# Nanobody substitutions against UPF0235 protein ENI37_04780

The target is UPF0235 protein ENI37_04780, from Chloroflexota: MKGLRVTEAEDGCTFGVHVVPRSRRDTVVGLYGEALKVRLAAPPVEGKANRALRVFLAGRLGVTVGAVEIISGHASRHKIVHVTGVQTAQVHALLSDEHR

The starting design is a nanobody, numbered sequentially along the chain: QVQLQESGGGLVQAGGSLRLSCAASGNISNIISMGWYRQAPGKEREFVASIYSSGYTRYADSVKGRFTISRDNAKNTVYLQMNSLKPEDTAVYYCAVLLLLDIPTLPTRRYWGQGTQVTVSS

Computed backbone of the complex, before any changes:
């Protein structure tokens, strides 16, 4: 069974996110392949869903919203994000907060 | 192939200003960040500043308030405006680019320029 793929660089971590918009609340629901599966309340309008994802991850990882960068997949449910100032263990810990 | 072309270094008196630039070209479709590092003689290379495509910036404490990083996304060019320069800012300044090389395996790699000398005389 494969887990969340996280690539750590000197300044932070890069990982995949699969987004399910128009949900009741923002939450981690598990994995989608090797990506983090996240439900967002925000509608699937590009600017809103992307900002909601950045705010959600920033809050859960304890970083500023600016530290969360979507580097690929701005118009796709399959996104690649880079988060500055976090380590691999912190990113994997997002799965522990499933259904919270 | 990734190519980084730096310019703007030189000799300046303490209190002066310089502006560095670095243009990235080649296979650069997924840039995570662009930035600057520096290495003084006998010391390890240290982080100076970086900027992300969203405009988010980071600075080393020693340069905050004096240096400003900016980016022209259309030209894939990063700039470092260095004001209030001090002799301890003397170093070779390296442009750096962090790339995402492939999806879905997510390998990343930092590429370096050749460096440009900045010398601040007292």
């Amino acid at each position: 069974m494969k887990g969340l793929r996280v690539t750590e660089a000197e300044d932070g971590c890069t990982f995949g996110v699969h987004v399910v918009p128009r949900s009741r609340r923002d939450t981690v629901v598990g994995l989608y392949g090797e990506a983090l599966k996240v439900r967002l309340a925000a509608p699937p309008v590009e600017g809103k869903a992307n900002r909601a994802l950045r705010v959600f991850l920033a809050g859960r990882l304890g970083v500023t919203v600016g530290a969360v960068e979507i580097i690929s997949g701005h118009a796709s449910r399959h996104k690649i994000v880079h988060v500055t100032g976090v380590q691999t263990a912190q990113v994997h810990a997002l799965l522990s907060d499933e259904h919270r | 192939q990734v190519q980084l072309q730096e310019s703007g270094g030189g000799l300046v008196q303490a209190g002066g200003s310089l502006r560095l630039s670095c243009a990235a070209s080649g296979n650069i479709s997924n840039i995570i960040s662009m930035g600057w590092y520096r290495q003084a003689p006998g010391k390890e290379r240290e982080f100076v500043a970086s900027i992300y495509s969203s405009g988010y910036t980071r600075y080393a404490d020693s340069v905050k308030g004096r240096f400003t990083i900016s980016r022209d996304n259309a030209k894939n060019t990063v700039y470092l405006q260095m004001n209030s320069l001090k002799p301890e800012d003397t170093a070779v300044y390296y442009c750096a680019v962090l790339l995402l090389l492939d999806i879905p395996t997510l390998p990343t790699r930092r590429y370096w320029g050749q460096g440009t000398q900045v010398t601040v005389s007292s």

Every structure, contact and outcome below is computed by a prediction model rather than measured, and real binding may differ.

## S33D with Y52W

S33D and Y52W, made together, are evaluated for their effect on binding to the target, and the predicted call is strongly unfavorable. In the starting design, S33 in CDR1 only grazes the target's D11, while Y52 in CDR2 hydrogen-bonds to the target's D11 and T84. The variant gets no dependable pose, so its new contacts cannot be read. An acid at 33 would probably meet repulsion from D11, but the pair does not show which substitution does the harm. The starting design stays in place.

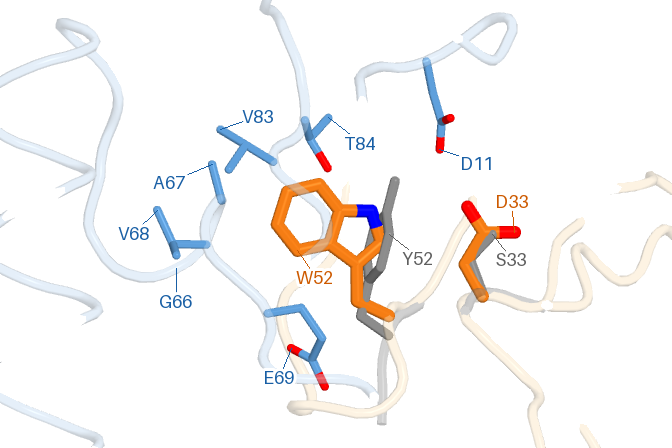
Close-up of S33D and Y52W laid onto the earlier design's pose, with the old side chains in gray, the new ones in orange and target residues including D11, E69 and T84 in blue. Dashes in these pictures mark polar contacts in a single prediction; the description keeps to bonds found in a majority of the models.

## L98F

The complex formed by the target and the binder bearing L98F is likely much looser than with the best design so far, which is still the starting one. L98 sits in CDR3 and makes only light contact with the target's A9, D11 and H82. With phenylalanine there, the model settles on no trustworthy arrangement. The contacts do not explain so large a predicted loss, since both side chains are hydrophobic and the old one was doing little. L98 is kept.

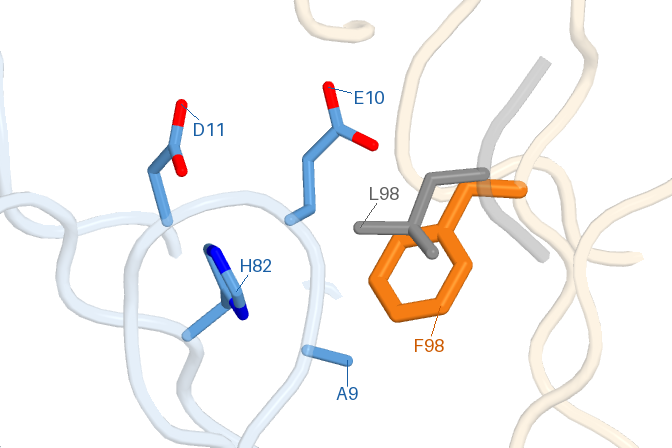
Close-up of L98F, with target residues A9, E10, D11 and H82.

## L98W

Flagging L98W: probably looser than the best design so far. Unlike phenylalanine, tryptophan at this CDR3 position does get a readable pose, and it gains contact, lying against the target's E10, I71 and H82. The whole pose shifts, however. The binder's I32 loses its contact with H82, and Y52 loses its hydrogen bonds to D11 and T84. The likely reason is size: the large side chain wins its own contacts at the expense of its neighbors'. L98 remains.

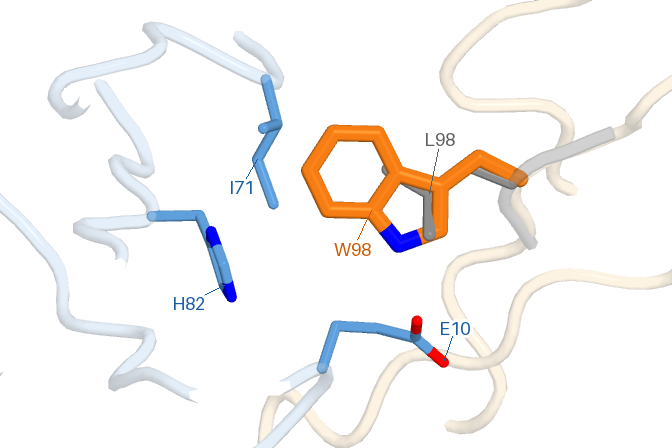
Close-up of L98W, with the old binder laid onto the new pose and target residues E10, I71 and H82.

## Y56K

If this binder is edited by Y56K, it is expected to bind the target far less strongly. Y56 is in CDR2, where its ring rests on the target's G66 and A67, two small residues in a helix. The lysine variant has no reliable pose, so there is no new contact to compare. A plausible reason is that a charged, flexible chain covers this small, uncharged surface less well than an aromatic ring does. The design keeps Y56.

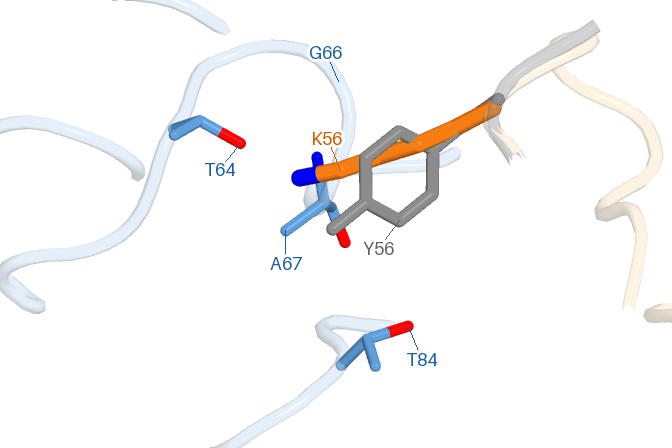
Close-up of Y56K laid onto the earlier design's pose, with target residues T64, G66, A67 and T84.

## I32L

I32L is evaluated for its effect on binding to the target, and the predicted call is strongly unfavorable. I32, in CDR1, nestles against the target's I71 and H82, both on strands. Leucine has the same atoms and the same greasy character, differing only in where the chain branches, yet the model finds no convincing pose for it. This suggests that side-chain shape matters here as well as hydrophobicity. Isoleucine stays.

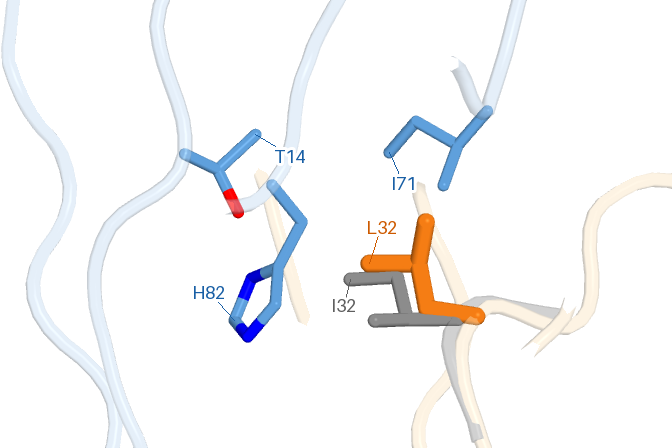
Close-up of I32L laid onto the earlier design's pose, with target residues T14, I71 and H82.

## R110Y

The complex formed by the target and the binder bearing R110Y is likely tighter than with the best design so far. R110, near the end of CDR3, forms salt bridges with the target's E10 and D11. Tyrosine gives those up and lies against E10 instead, while the binder's T108 gains contact with the target's T7. Losing two charge pairs would not normally promise a gain, so the contacts explain this only in part; an aromatic surface may simply suit the spot better than a charge. R110Y is carried forward.

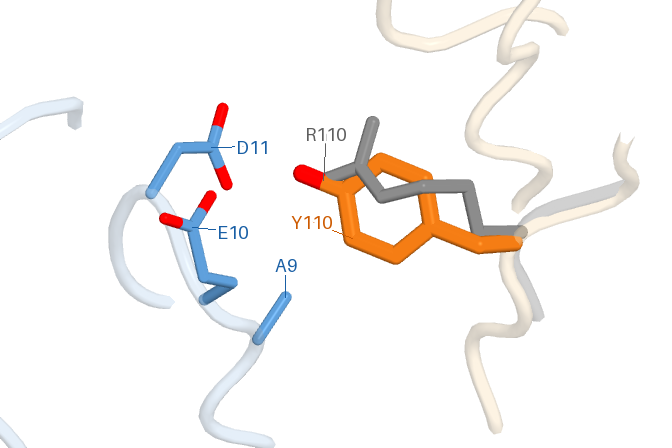
Close-up of R110Y, with target residues A9, E10 and D11.

## Y52F with I103R

Flagging Y52F together with I103R: probably much looser than the best design so far, which now carries Y110. Y52 in CDR2 hydrogen-bonds to the target's D11 and T84, and I103 in CDR3 sits against the target's I80. No pose of the double variant can be relied on. Arginine would bring charge to a hydrophobic contact, a likely source of trouble, but phenylalanine also removes the tyrosine hydroxyl, and the two effects cannot be separated. Neither substitution is kept.

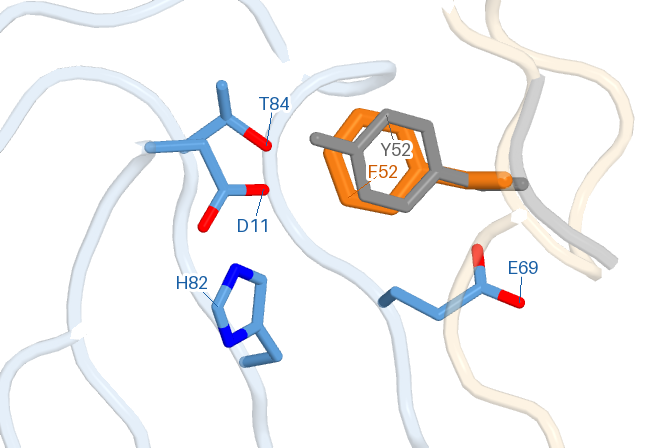
Close-up of Y52F laid onto the earlier design's pose, with target residues D11, E69, H82 and T84.

## Y56F

If this binder is edited by Y56F, it is expected to bind the target about as strongly. The phenylalanine ring stays on the target's G66 and A67 and also reaches T84. The only thing removed is a hydroxyl that has no hydrogen bond to the target in the earlier pose. The inference is that the ring does most of the work at this CDR2 position. With no predicted advantage, the substitution is not adopted, and Y56 stays.

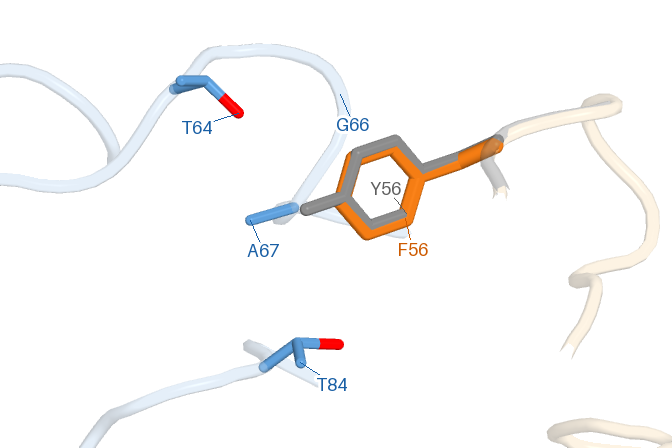
Close-up of Y56F, with target residues T64, G66, A67 and T84.

## I32L alongside Y110

I32L is evaluated again, now in the design carrying Y110, and the predicted call is once more strongly unfavorable. I32 still rests on the target's I71 and H82 before the change, and leucine again leaves the model without a settled pose. The new residue at 110 does not rescue it. As before, the difference in branching is the most likely reason, because size and polarity barely change. The best design so far is unaltered.

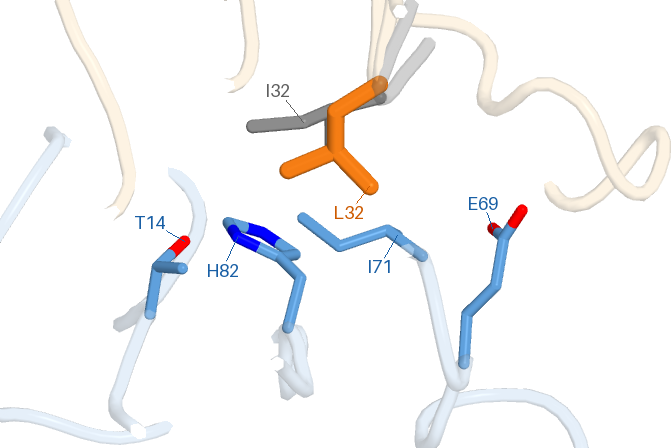
Close-up of I32L, with target residues T14, E69, I71 and H82.

## Y110Q

The complex formed by the target and the binder bearing Y110Q is likely looser than with the best design so far. Y110, in CDR3, lies against the target's E10; glutamine makes only slight contact with the same residue. Glutamine is polar and uncharged, so it offers neither the aromatic face of tyrosine nor the charge of the original arginine. The missing ring is the probable reason for the loss. Y110 is retained.

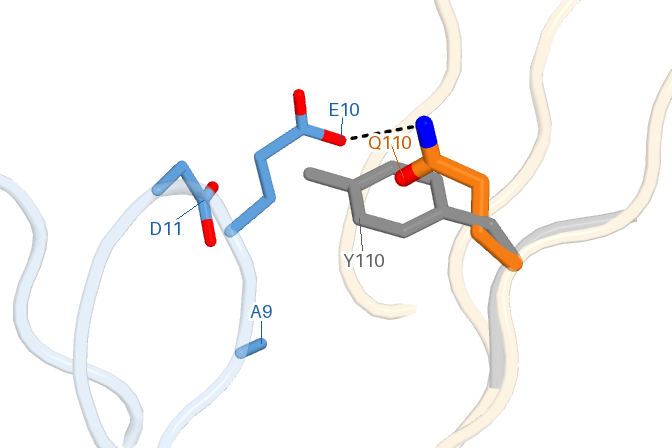
Close-up of Y110Q, with target residues A9, E10 and D11.

## S53G

Flagging S53G: probably tighter than the best design so far. S53 is in CDR2 and hydrogen-bonds to the target's E69 through both its backbone and its side chain. Glycine has no side chain to offer, and in the new pose it only skims E69. On contacts alone this should be a loss, so they do not explain the predicted gain. The result does suggest that the serine's hydrogen bonds are worth less than they appear. S53G joins R110Y in the best design so far.

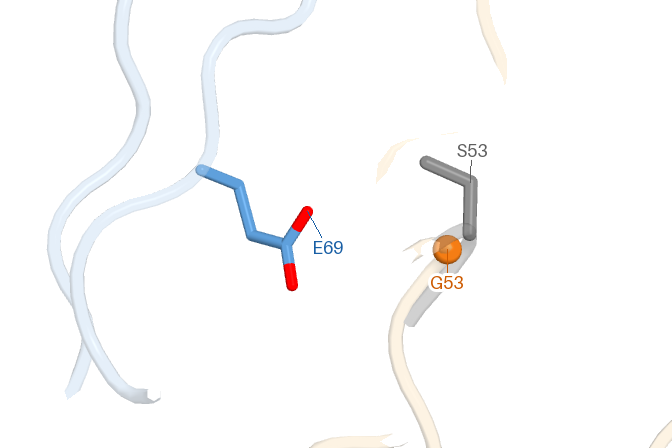
Close-up of S53G, with target residue E69.

## Y56F with L98N

If this binder is edited by Y56F and L98N together, it is expected to bind the target far less strongly. F56 holds the same contacts as Y56, with the target's G66, A67 and T84. At 98 the picture changes: leucine rests on the target's A9, whereas asparagine only lightly meets A9 and D11. Y56F alone was predicted neutral in an earlier background, so suspicion falls on the polar asparagine, though this pair does not prove it. Both positions revert.

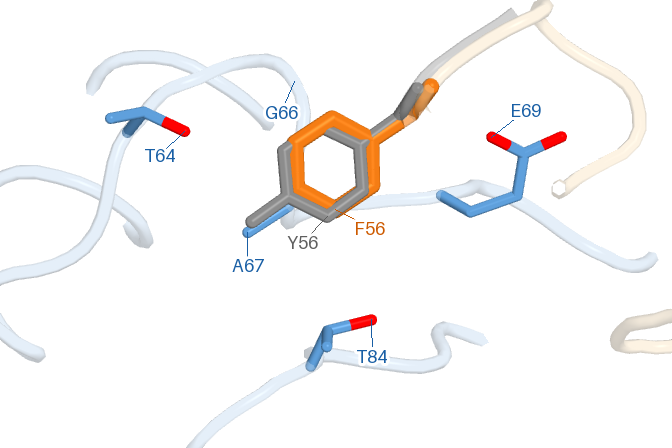
Close-up of Y56F, with target residues T64, G66, A67, E69 and T84.

## L98F with P104R

L98F and P104R, both in CDR3, are evaluated together for their effect on binding to the target, and the predicted call is favorable. F98 rests on the target's A9, as L98 did. R104 makes the same faint contact with the target's R5 as P104 did, and Y110 loses its contact with E10. Nothing in these contacts accounts for the gain. L98F alone looked far worse in the starting design, but positions 53 and 110 have changed since, so the reversal cannot be credited to P104R. Both substitutions are carried forward.

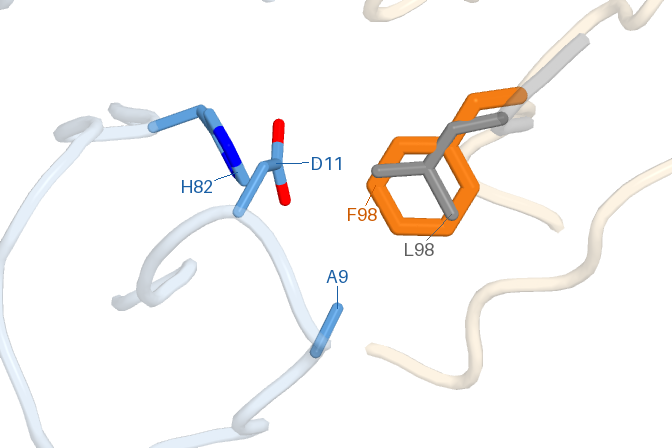
Close-up of L98F, with target residues A9, D11 and H82.

## T108R

The complex formed by the target and the binder bearing T108R is likely much looser than with the best design so far. T108, in CDR3, touches the target's T7. Arginine appears to do far more: its side chain hydrogen-bonds to the backbone of T7 and E8 and to the side chains of T7 and T14, and the binder's L106 gains contact with T7. The contacts therefore do not explain the result. Fitting a long, charged chain here may cost more than it returns. T108 stays.

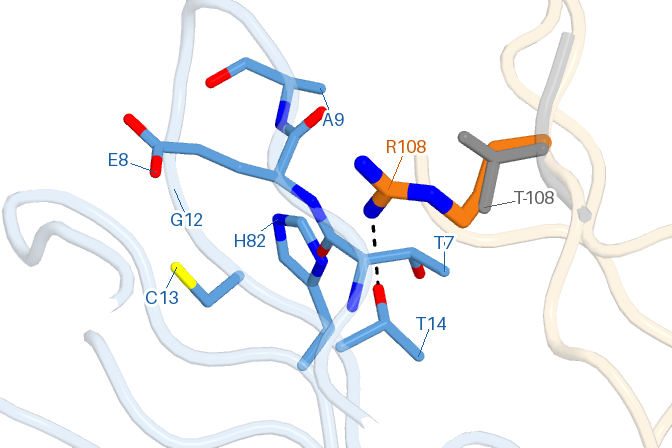
Close-up of T108R, with target residues including T7, E8 and T14.

## Y56R

Flagging Y56R: probably looser than the best design so far. Arginine still lies over the target's G66 and A67, and it replaces the tyrosine's contact with T84 by a hydrogen bond to that residue. The contacts are nearly matched, yet the prediction is worse. As with lysine, the likely reason is the exchange of an aromatic ring for a charged chain on a small, uncharged surface. Y56 keeps its place.

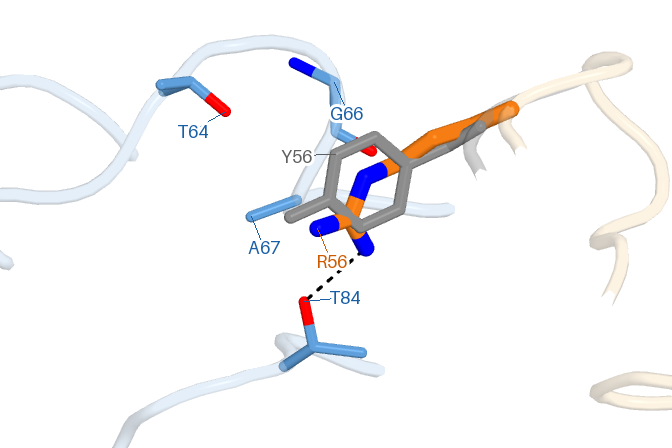
Close-up of Y56R, with target residues T64, G66, A67 and T84.

## I32A

If this binder is edited by I32A, it is expected to bind the target far less strongly. The isoleucine fills space against the target's I71 and H82. Alanine is hydrophobic too but much smaller, and the model again returns no pose worth trusting. Lost bulk is the probable reason, which agrees with the sensitivity to shape seen with leucine. I32 is unchanged.

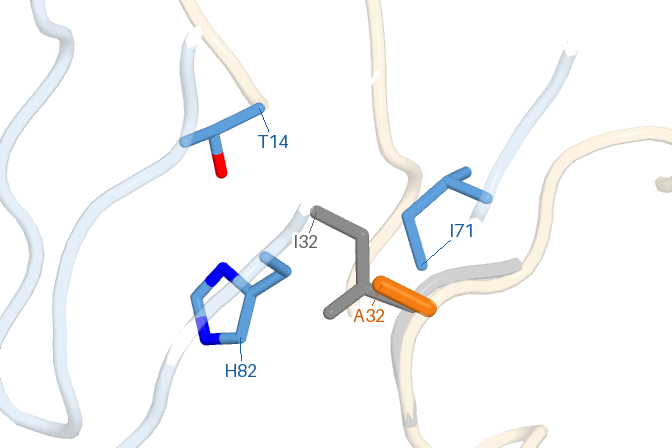
Close-up of I32A laid onto the earlier design's pose, with target residues T14, I71 and H82.

## Y56S with F98E

Y56S and F98E are evaluated together for their effect on binding to the target, and the predicted call is strongly unfavorable. S56 hydrogen-bonds through its side chain to the backbone of the target's G66, but contact with A67 and T84 disappears. F98 gives up A9, and the glutamate replacing it sits near the target's D11, where like charges probably repel. G53 also loses its backbone hydrogen bond to E69. The shares of blame cannot be divided, and neither substitution is kept.

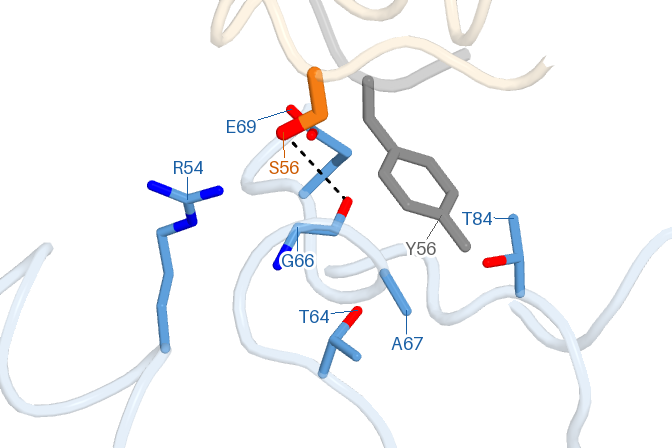
Close-up of Y56S, with target residues including G66, A67, E69 and T84.

## R104W

The complex formed by the target and the binder bearing R104W is likely no different from the best design so far. R104 barely reaches the target's R5, whereas tryptophan finds a new partner in the target's H78. Meanwhile the binder's Y52 loses its contact with T84. Gain and loss may roughly cancel, which would fit the neutral prediction. R104 stays.

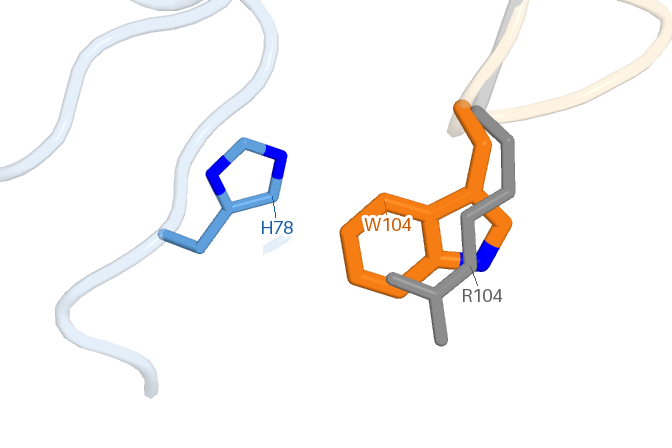
Close-up of R104W, with target residue H78.

## The overall best design

The best design overall carries S53G, L98F, P104R and R110Y, and it is predicted to bind far better than the starting nanobody: QVQLQESGGGLVQAGGSLRLSCAASGNISNIISMGWYRQAPGKEREFVASIYGSGYTRYADSVKGRFTISRDNAKNTVYLQMNSLKPEDTAVYYCAVFLLLDIRTLPTRYYWGQGTQVTVSS

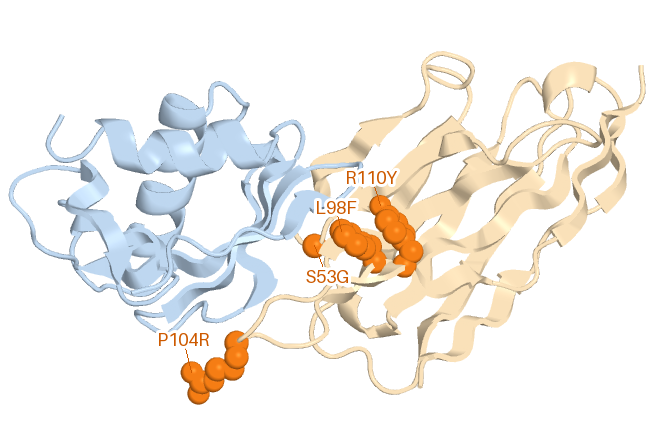
The whole final complex, with the target in pale blue, the binder in pale orange and the side chains that differ from the start as orange spheres.

## What this target wants from a binder

The predictions favor a hydrophobic core with a few well-placed polar contacts around it. At 32, isoleucine should stay against the target's I71 and H82, since both leucine and alanine look far worse. L100, I103 and L106 extend that greasy contact over I71, I80 and F15. Of these only I103 is changed, to arginine and alongside Y52F, so keeping them hydrophobic is sensible but not separately tested.

In CDR2, position 56 wants an aromatic ring over G66 and A67. Tyrosine and phenylalanine look equivalent, while lysine and arginine look worse. Glycine is favored at 53, for reasons the contacts do not show. S54 hydrogen-bonds to E69 and is untested. Y52 contacts D11 and T84 and is best left alone, although both of its replacements come with a second substitution.

In CDR3, position 110 favors tyrosine over arginine or glutamine, even though acidic residues lie nearby. Position 98 depends on its surroundings: phenylalanine is favored only in the later background with P104R, tryptophan disturbs neighboring contacts, and asparagine and glutamate appear only in unfavorable pairs. Position 104 tolerates arginine or tryptophan equally. T108 is better left small than made into arginine.

The things to avoid are new acids near D11, charged chains over G66 and A67, and bulk that displaces I32 or Y52. A longer list of contacts is not a reliable guide either: T108R gains many and is predicted far worse, while S53G loses some and is predicted better.